A leucine on one helix of the target, a restriction endonuclease from Actinomycetes, lay at the meeting point of two helices of an 89-residue minibinder.

The target sequence: MSREDFVREVEAAIGELKASYRGNASESDLYEATLFVLCVDAAKRAGGRVLLTHDGRNAIQQLSFRRSPGNLWLGEFTYALVNFPSTSKQLEVHLGAYVASGSSKVAHECDVAILDHEEAERSRQGQVHPRARGLIAVIEAKLYATSPSLGVGRGFLGLAQELGPKRCSLVFPSGGSDNILALIAKRDSQAYDRLLPGRDSIGTMREHLVKAISNWKHVR

The starting binder sequence: DEEDDEEEAVEELVRLLQNPSEDDLPEFIKMMARKFRRSGRSGRFERIVSRLLNRILNLLINGSFFIEIAIYVILVLMTLRAAFRRRRH

Predicted complex (target, then binder):
């Protein structure tokens, strides 16, 4: 059985599940976990050393991811703290973080957020949401059996406008319609359809994340 | 017993990530489905999933492995969990 055959079986199983799905968001937590793994891999490839932690100091003994977006200063939830020895900079990878727009000040739910560590520390110390200026990347994940609707695309673009279009990616395991892919690309954001093993999107997205982290790493 | 099943799943995953073979993935999937059915409880399955995720991340942090296989395994676990949850409404 080829790798492509296995990928099709996973796509079909996801499609079968979503067809009977009644809005239970808990089924997407493992898809978000795959994105967390991808972000950590990208950070490591960019030269980072990774600590999985709840408190910024100690390695965790057991994973505890958020099931819904939350405040960085509350709870004991796992994030990746990534240190870059060559630059003395650090970043954090979070599932389920709120991030505030610089213009509107509105806090937005982010499925996966990569944050400058100093911004995350400001958030924890001041008990305020991290600001979009501290974002390196945001990933919005949509677990659909079919292409996301155009309305989902418009909602994503609203988020991207608030947080910075070039930092924001929309990802999903299904194939994207030409309309949603064109809509997102025209506005300087990224969409990665068919984000599954054996598909080009995983490598392409990883390279994009590595570049985003590397660019951030070298900015004073 | 239960801890032996969890350890067996983790060790088989480590073997696959370090010495990958696409032909071994269907057998791993069958093993995981069998272990989930025997557990009969979502809490046990969630513990297995959490341990596998933790192991994947530690392997990624401390070394290298085939990340596409790891992502494939996580997605298969997602579909298995969802399938067994549907049986339990």
């Amino acid at each position: 059985m080829s790798r492509e055959d296995f990928v099709r079986e996973v796509e079909a199983a996801i499609g079968e599940l979503k067809a009977s799905y009644r809005g239970n968001a808990s089924e997407s937590d493992l898809y978000e976990a795959t994105l967390f793994v991808l972000c950590v891999d990208a950070a490591k490839r960019a030269g980072g050393r990774v600590l999985l932690t709840h408190d910024g100091r100690n390695a965790i003994q057991q994973l505890s991811f958020r099931r819904s977006p939350g405040n960085l200063w509350l709870g004991e939830f796992t994030y990746a703290l990534v240190n870059f020895p060559s630059t003395s900079k650090q970043l954090e990878v979070h599932l389920g973080a709120y991030v505030a727009s610089g213009s509107s000040k509105v806090a937005h739910e982010c499925d996966v957020a990569i944050l400058d560590h100093e911004e995350a520390e400001r958030s924890r110390q001041g008990q305020v949401h991290p600001r979009a200026r501290g974002l390196i990347a945001v990933i919005e994940a949509k677990l659909y059996a079919t292409s996301p609707s155009l309305g989902v695309g418009r909602g994503f673009l609203g988020l991207a406008q608030e947080l910075g279009p070039k930092r924001c990616s929309l990802v999903f395991p299904s194939g994207g319609s030409d309309n949603i892919l064109a809509l997102i690309a025209k506005r300087d954001s990224q969409a990665y359809d068919r984000l599954l093993p054996g598909r080009d999107s995983i490598g392409t997205m990883r390279e994009h994340l590595v570049k985003a982290i590397s660019n951030w790493k070298h900015v004073r | 017993d239960e801890e032996d099943d969890e350890e067996e799943a983790v060790e088989e995953l480590v073997r696959l990530l370090q010495n990958p073979s696409e032909d071994d993935l269907p057998e791993f999937i069958k093993m995981m489905a069998r272990k989930f059915r025997r557990s009969g409880r979502s809490g046990r399955f969630e513990r297995i999933v959490s341990r596998l995720l933790n192991r994947i991340l530690n392997l990624l942090i401390n070394g290298s492995f085939f990340i596409e296989i790891a992502i494939y395994v996580i997605l298969v676990l997602m579909t298995l969990r969802a399938a067994f949850r549907r049986r339990r409404h």

That leucine, Leu30, belonged to a nonpolar stretch of the target that included Ala33 and Val37, with charged residues such as Asp29 and Lys44 at its margins. The binder covered it with helices 3 and 4. All structures and effects on binding described here were computed, and none was measured. Each variant was compared with the parent sequence, the best design up to that point, and replaced it only if predicted to be better. Mutations always refer to the binder.

## Variant 1

Asn62Leu, Glu68Pro and Leu77Val were introduced together. Asn62 and Leu77 had only grazed target Lys44 and Leu30, respectively, while Glu68 had formed a salt bridge with target Arg3 and rested on Pro197. Predicted binding fell sharply, and no reliable complex emerged. Proline lacks a backbone amide hydrogen and may have disrupted helix 4, although its effect was not isolated.

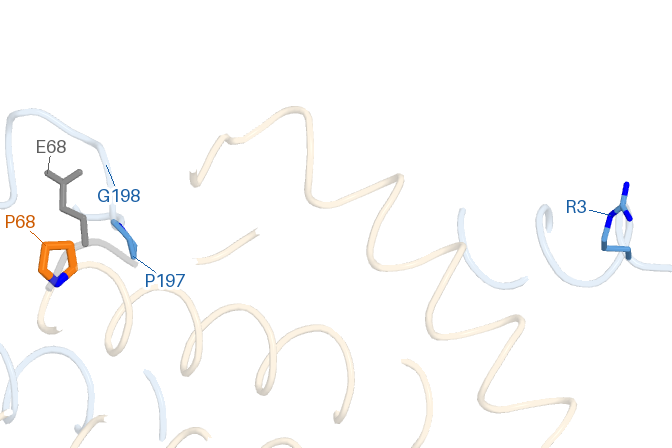
Glu68Pro near target Arg3 and Pro197, with the old side chain gray, the new one orange and target residues blue. Dashes in these pictures mark polar contacts in a single prediction; a bond that most other predictions lack is treated as absent in the text.

## Variant 2

Ile61Asp changed a helix 3 residue that had packed against target Val50 and Leu52 and made a backbone hydrogen bond to Lys44. Modelled affinity worsened greatly, leaving no dependable pose. A carboxylate pressed against nonpolar side chains gives up water without gaining a partner, which probably explained the loss.

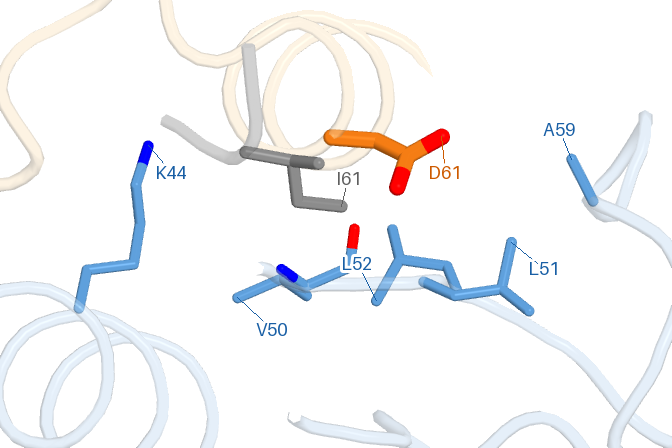
Ile61Asp beside target Lys44, Val50 and Leu52.

## Variant 3

Ser64Glu altered a loop residue with no lasting target contact. With this mutation applied, predicted binding stayed about level, and the parent sequence was kept. The glutamate found no partner either, as might be expected outside the interface.

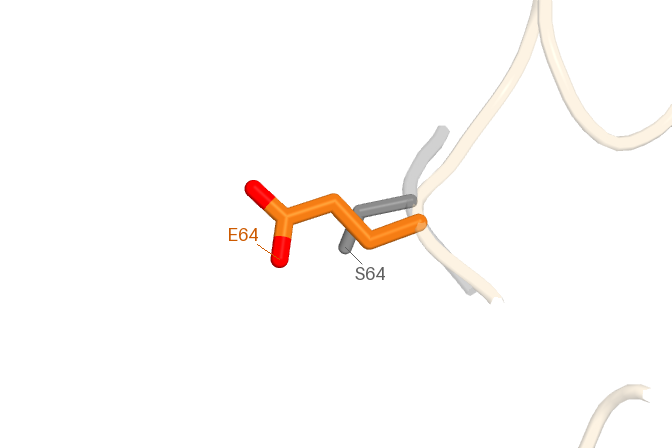
Ser64Glu, with no target residue near enough to be drawn.

## Variant 4

This variant combined Ile61Val, Ile67Gly and Ile71Met. Ile61 had covered target Val50 and Leu52, Ile67 had touched Val37 and Asp41, and Ile71 had lain on Thr34 and Pro197. The combination was a predicted improvement and became the parent sequence.

Val61 kept the nonpolar contacts but lost the hydrogen bond to target Lys44, and Gly67 made little contact. Met71 retained target Thr34 and Pro197 and also reached Val37, Leu38 and Ile202. Its flexible chain may have used room vacated at position 67, but no mutation could be credited alone.

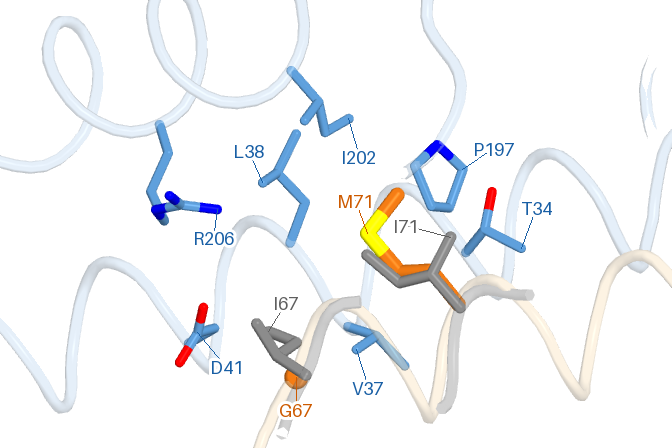
Ile71Met and Ile67Gly among target Thr34, Val37, Leu38, Pro197 and Ile202.

## Variant 5

Arg81Lys replaced an arginine that had hydrogen-bonded to the backbone of target Ser26, paired with Asp29 and packed on Leu30. Computed binding dropped steeply, and the binder could not be placed with confidence. Lysine preserved the charge, so the likely loss was arginine's broad guanidinium group, which can engage a backbone carbonyl and a carboxylate at once.

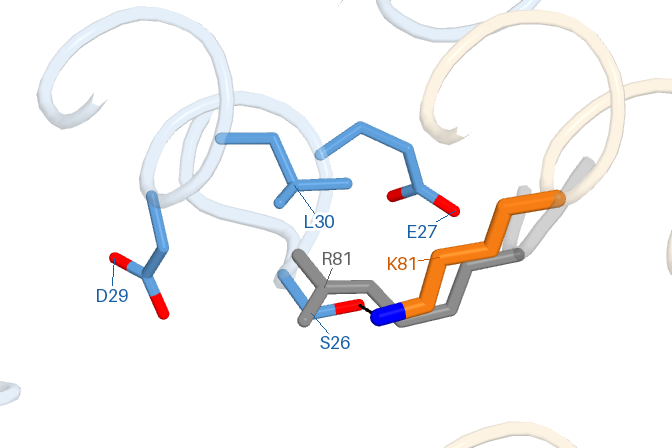
Arg81Lys beside target Ser26, Asp29 and Leu30.

## Variant 6

Leu60Phe, Tyr72Glu and Ala82Ser came next. Leu60 had contacted target Val37, Val40 and, through its backbone, Lys44. Tyr72 had packed on target Phe6, Val7 and Pro197 and hydrogen-bonded to the Gly198 backbone, and Ala82 had touched Leu17. Predicted affinity worsened.

The binder shifted its pose. Phe60 added packing on target Asp41 and Lys44, but Glu72 held only Pro197, and Ser82 left Leu17. Lost nonpolar contact along helix 4 may have outweighed any gain.

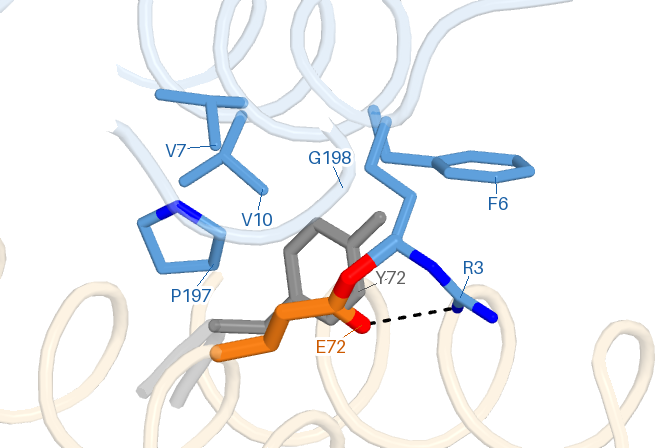
Tyr72Glu near target Phe6, Val7, Pro197 and Gly198.

## Variant 7

Met78Arg changed a residue nestled among target Ile14, Leu17, Leu30 and Tyr31. With arginine there, binding was predicted to be far weaker, and no credible pose remained. This largely nonpolar hollow probably could not accommodate a bulky charged group.

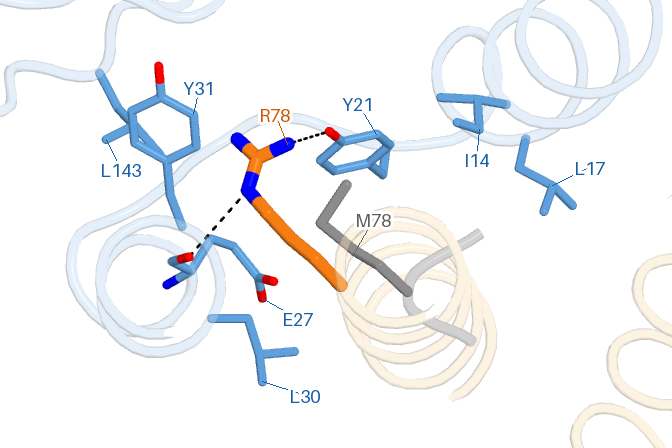
Met78Arg among target Ile14, Leu17, Leu30 and Tyr31.

## Variant 8

Met71Ile was joined by Tyr72Met and Leu77His. Met71 had spanned the target from Thr34 to Ile202, Tyr72 had lain against Phe6, Val7 and Pro197, and Leu77 had brushed Leu30. The set was a large predicted setback, without a trustworthy complex. Isoleucine had served at position 71 in the starting design, but might have been too short once Gly67 was present. The other mutations could equally have been responsible.

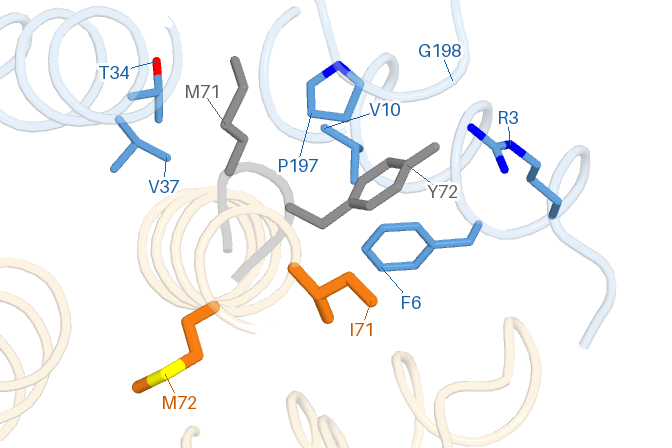
Met71Ile and Tyr72Met near target Phe6, Thr34, Val37 and Pro197.

## Variant 9

Glu68Asp, Met71Leu and Ile74Val each shortened a side chain on helix 4. Glu68 had paired with target Arg3, Met71 had reached Leu38 and Ile202, and Ile74 had covered Leu30, Ala33 and Thr34. Modelled binding went far down, and the pose became uncertain. Although each mutation was conservative, together they may have left the helix unable to reach its partners.

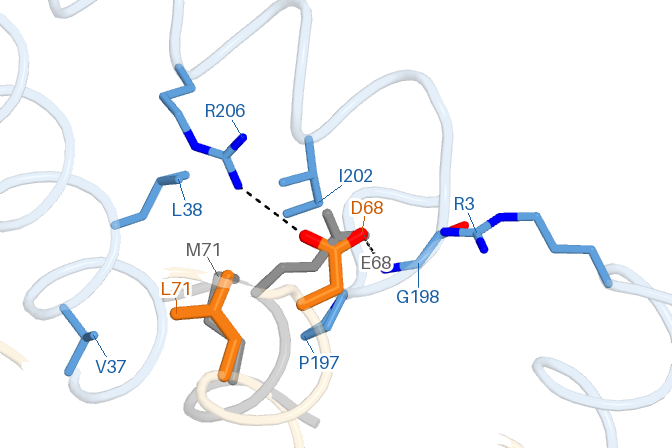
Met71Leu and Glu68Asp near target Arg3, Leu38, Pro197 and Ile202.

## Variant 10

This variant carried Leu60Ile, Val61Leu, Glu68Arg and Leu77Tyr. Leu60 had sat on target Val37 and Val40, Val61 on Val50 and Leu52, and Glu68 had paired with Arg3, while Leu77 had skimmed Leu30. Predicted affinity was much worse, with no reliable placement. Reversing the charge beside target Arg3 was a plausible cause, though not a separable one.

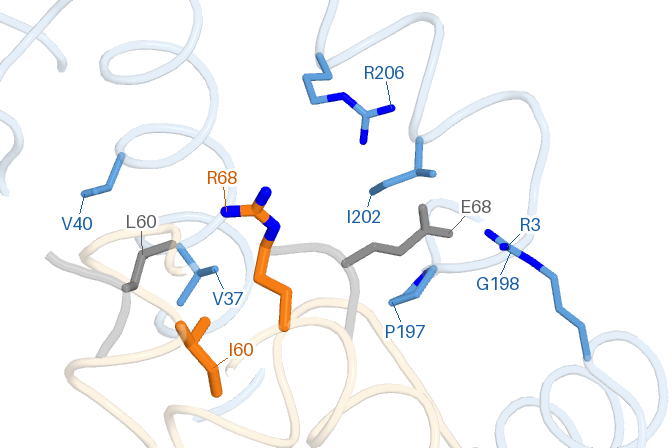
Glu68Arg and Leu60Ile near target Arg3, Val37, Val40 and Arg206.

## Variant 11

Leu60Phe was made alone, at the leucine that had packed on target Val37 and Val40 and bonded through its backbone to Lys44. Predicted binding rose, and the mutation entered the parent sequence.

Phe60 kept those contacts and added packing against target Asp41 and Lys44. The larger ring probably covered this edge of the site more fully, despite some packing lost at binder Val49 and Leu53. The decline in variant 6 therefore seemed to involve the accompanying mutations.

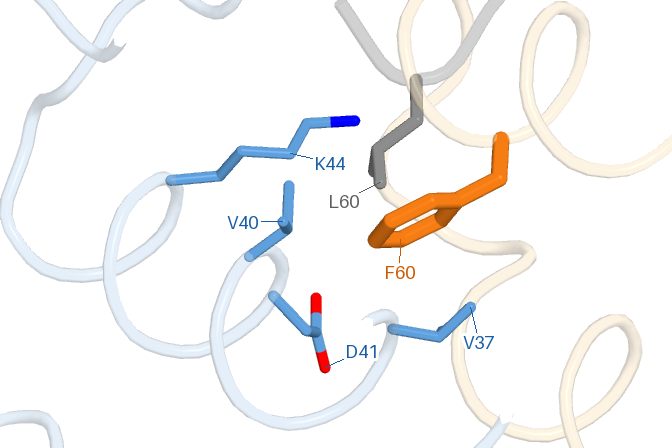
Leu60Phe against target Val37, Val40, Asp41 and Lys44.

## Variant 12

Leu57Lys, Glu68Asp, Thr79Tyr and Arg86Trp were combined. Leu57 had packed on target Leu63 and Phe65, Glu68 had paired with Arg3, Thr79 had grazed Ile14 and Leu17, and Arg86 had touched Ser20. The result was a severe predicted setback that yielded no convincing complex. Lysine may have been unsuited to the nonpolar surroundings of position 57, although Glu68Asp had also appeared in variant 9.

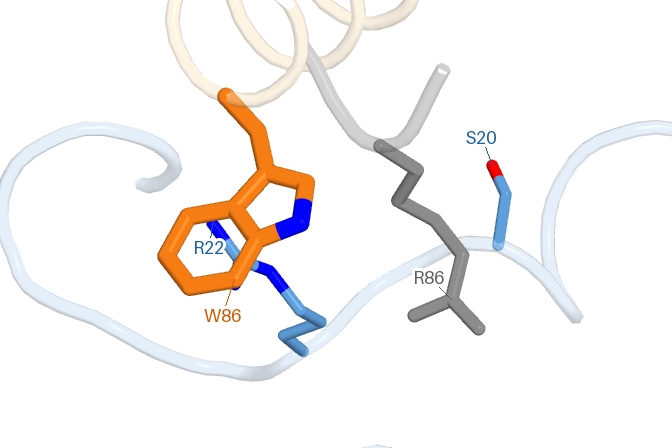
Arg86Trp near target Ser20 and Arg22.

## Variant 13

Arg81Lys was tried again, now with Phe60 present. The arginine had still been engaging target Ser26, Asp29 and Leu30. Computed binding went down, though less drastically than in variant 5. This time a pose was obtained, in which lysine only brushed target Ser26, Glu27 and Leu30. Both the hydrogen bond and the salt bridge were gone, supporting the inference that charge alone was insufficient.

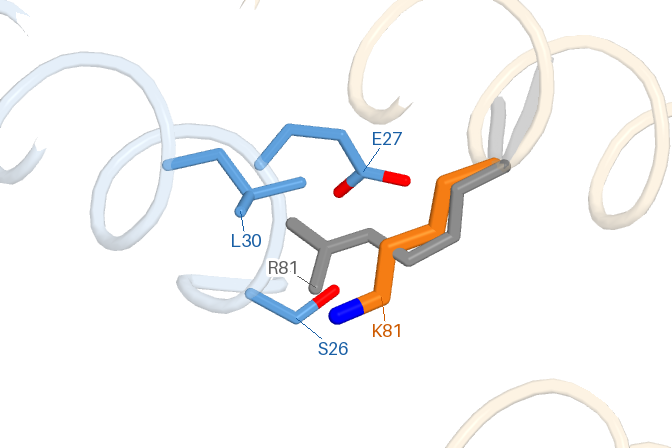
Arg81Lys near target Ser26, Glu27 and Leu30.

## Variant 14

The mutations were Pro26Met, Leu53Lys, Tyr72Glu and Thr79Tyr. Pro26 had lacked a steady partner, and Leu53 had touched target Leu30 and Leu63. Tyr72 had packed on target Val10 and Pro197 and bonded to the loop backbone there, while Thr79 had scarcely reached Ile14 and Leu17. Predicted affinity improved, and all four were carried forward.

Met26 made no steady contact, Lys53 lay on target Leu30 and Ala33, and Tyr79 reached Val10. Glu72 took over the salt bridge to target Arg3 from binder Glu68, which now sat near the like-charged Asp41. Glu72 had formed no such bridge in variant 6, so its value apparently depended on context.

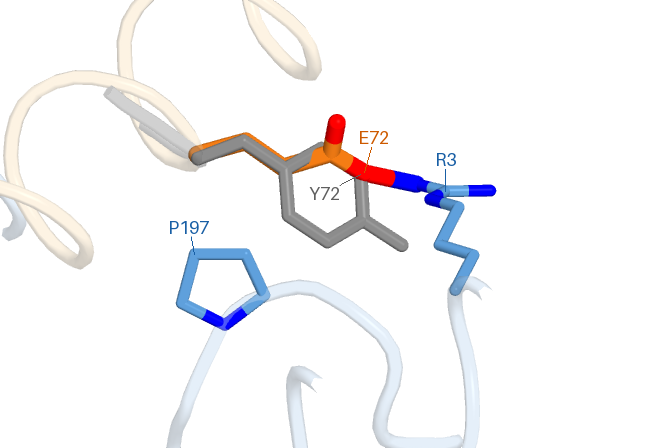
Tyr72Glu beside target Arg3 and Pro197.

## Variant 15

Glu27Arg, Leu75Glu and Phe84Leu were introduced together. Only Leu75 had made steady contacts, with target Val10, Leu196 and Pro197. With these mutations, binding was predicted to strengthen, and the variant became the parent sequence.

Glu75 stayed on target Pro197 and formed a salt bridge with Arg199, Leu84 met Phe6, and Arg27 had no lasting partner. Binder helix 2 also gained contacts, with Lys30 pairing with target Glu11 and Ala33 packing on Val10. The benefit may have come from both the new charge pairs and this broader footprint.

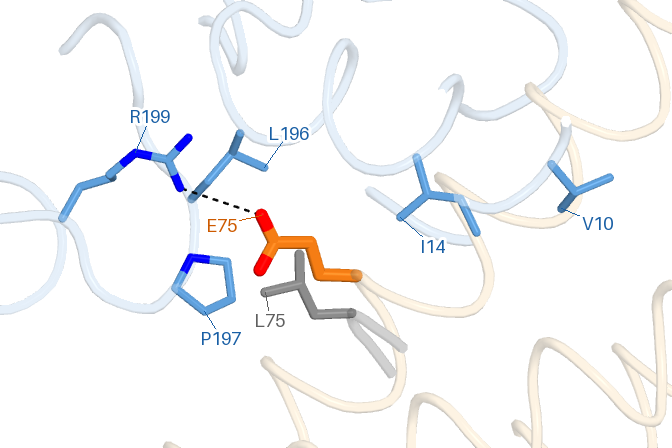
Leu75Glu near target Val10, Leu196, Pro197 and Arg199.

## Variant 16

This variant contained Val49Leu, Val61Leu, Ala70Gly and Arg81Asn. Val49 had touched target Leu30, Val61 had covered Val50 and Leu52, Ala70 had met Val37, and Arg81 had held Ser26 and Asp29. It was a major predicted setback, with no settled pose. Short, neutral asparagine could not have kept the salt bridge, and glycine may also have loosened helix 4.

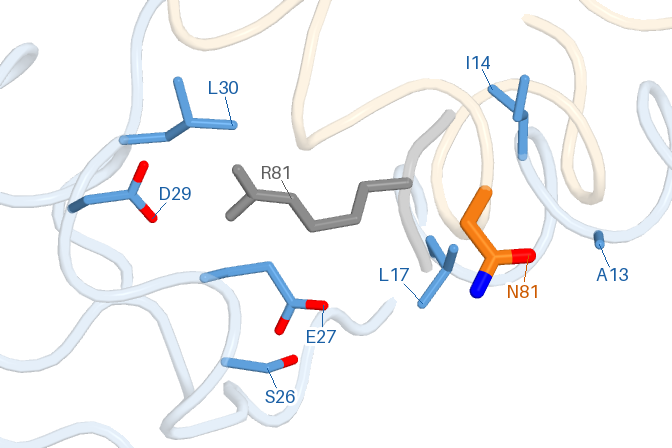
Arg81Asn near target Ser26, Asp29 and Leu30.

## Variant 17

Ile29Val, Asn58Ser and Tyr79Ile accompanied Arg81Lys. Ile29 had touched target Ile14, and Asn58 had bonded to the Gln61 backbone. Tyr79 had by now settled on target Ile14, Leu17, Lys18 and Tyr21, and Arg81 had retained Ser26 and Asp29. Modelled binding fell a long way.

The pose shifted, moving Val29 onto target Val10. Ser58 lost the hydrogen bond, Ile79 kept only target Ile14 and Lys18, and Lys81 again lacked the arginine's polar contacts. Binder Lys30 also parted from target Glu11. These losses probably compounded one another.

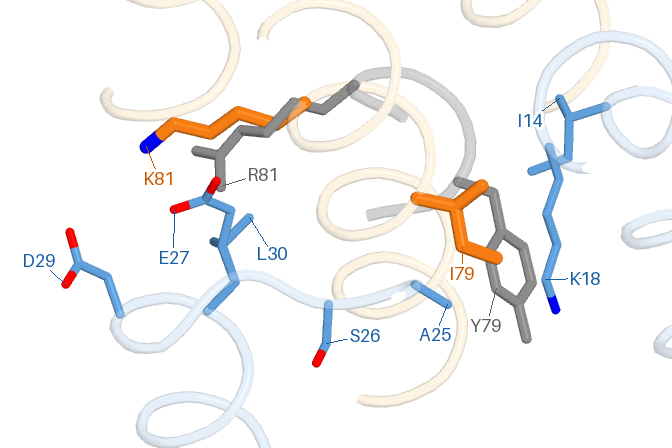
Tyr79Ile and Arg81Lys near target Ile14, Lys18, Ser26, Asp29 and Leu30.

## Variant 18

Val73Met, Met78Arg and Arg85Lys were combined. Val73 had made no steady contact, Met78 had packed on target Tyr21, Leu30 and Tyr31, and Arg85 had hydrogen-bonded to Ser26. Predicted affinity worsened greatly, and no dependable complex was found. Met78Arg was the likeliest cause, having produced a similar result alone in variant 7.

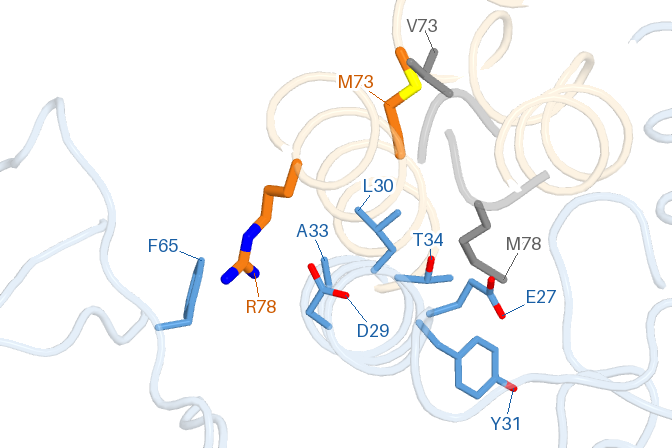
Met78Arg and Val73Met near target Leu30, Tyr31, Ala33 and Thr34.

## The resulting design

Variant 15 was the best design overall, with a confidently modelled interface and far better predicted binding than the start. It carried the mutations of variants 4, 11, 14 and 15.

Its sequence: DEEDDEEEAVEELVRLLQNPSEDDLMRFIKMMARKFRRSGRSGRFERIVSRLKNRILNLFVNGSFFGEIAMEVIEVLMYLRAALRRRRH

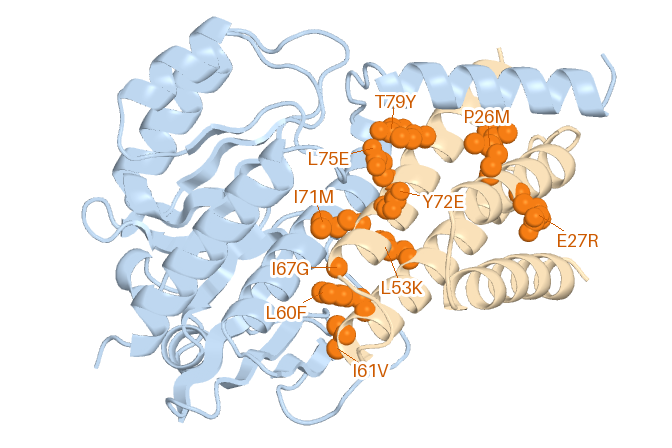
The final complex, with the target pale blue, the binder pale orange and side chains that differ from the start shown as orange spheres.

The predictions favored a nonpolar core on binder helices 3 and 4. Single mutations supported a large aromatic ring at position 60, over target Val37 and Val40, and nonpolar residues at 61 and 78, where valine and methionine faced the target's Val50 and Leu52 and its Leu30 and Tyr31, respectively. Met71, reaching target Leu38 and Ile202, and Tyr79, lying along Ile14 and Leu17, extended that core, although both arrived alongside other mutations.

At the rim, the predictions favored well-placed charges. The clearest was binder Arg81, engaging target Ser26 and Asp29. In the final model, binder Glu68 and Glu75 paired with target Arg206 and Arg199, and binder Lys30 with target Glu11. The changes to avoid were aspartate at 61, arginine at 78 and even lysine in place of Arg81. Every variant that replaced Glu68 also fared badly, though none tested that position alone.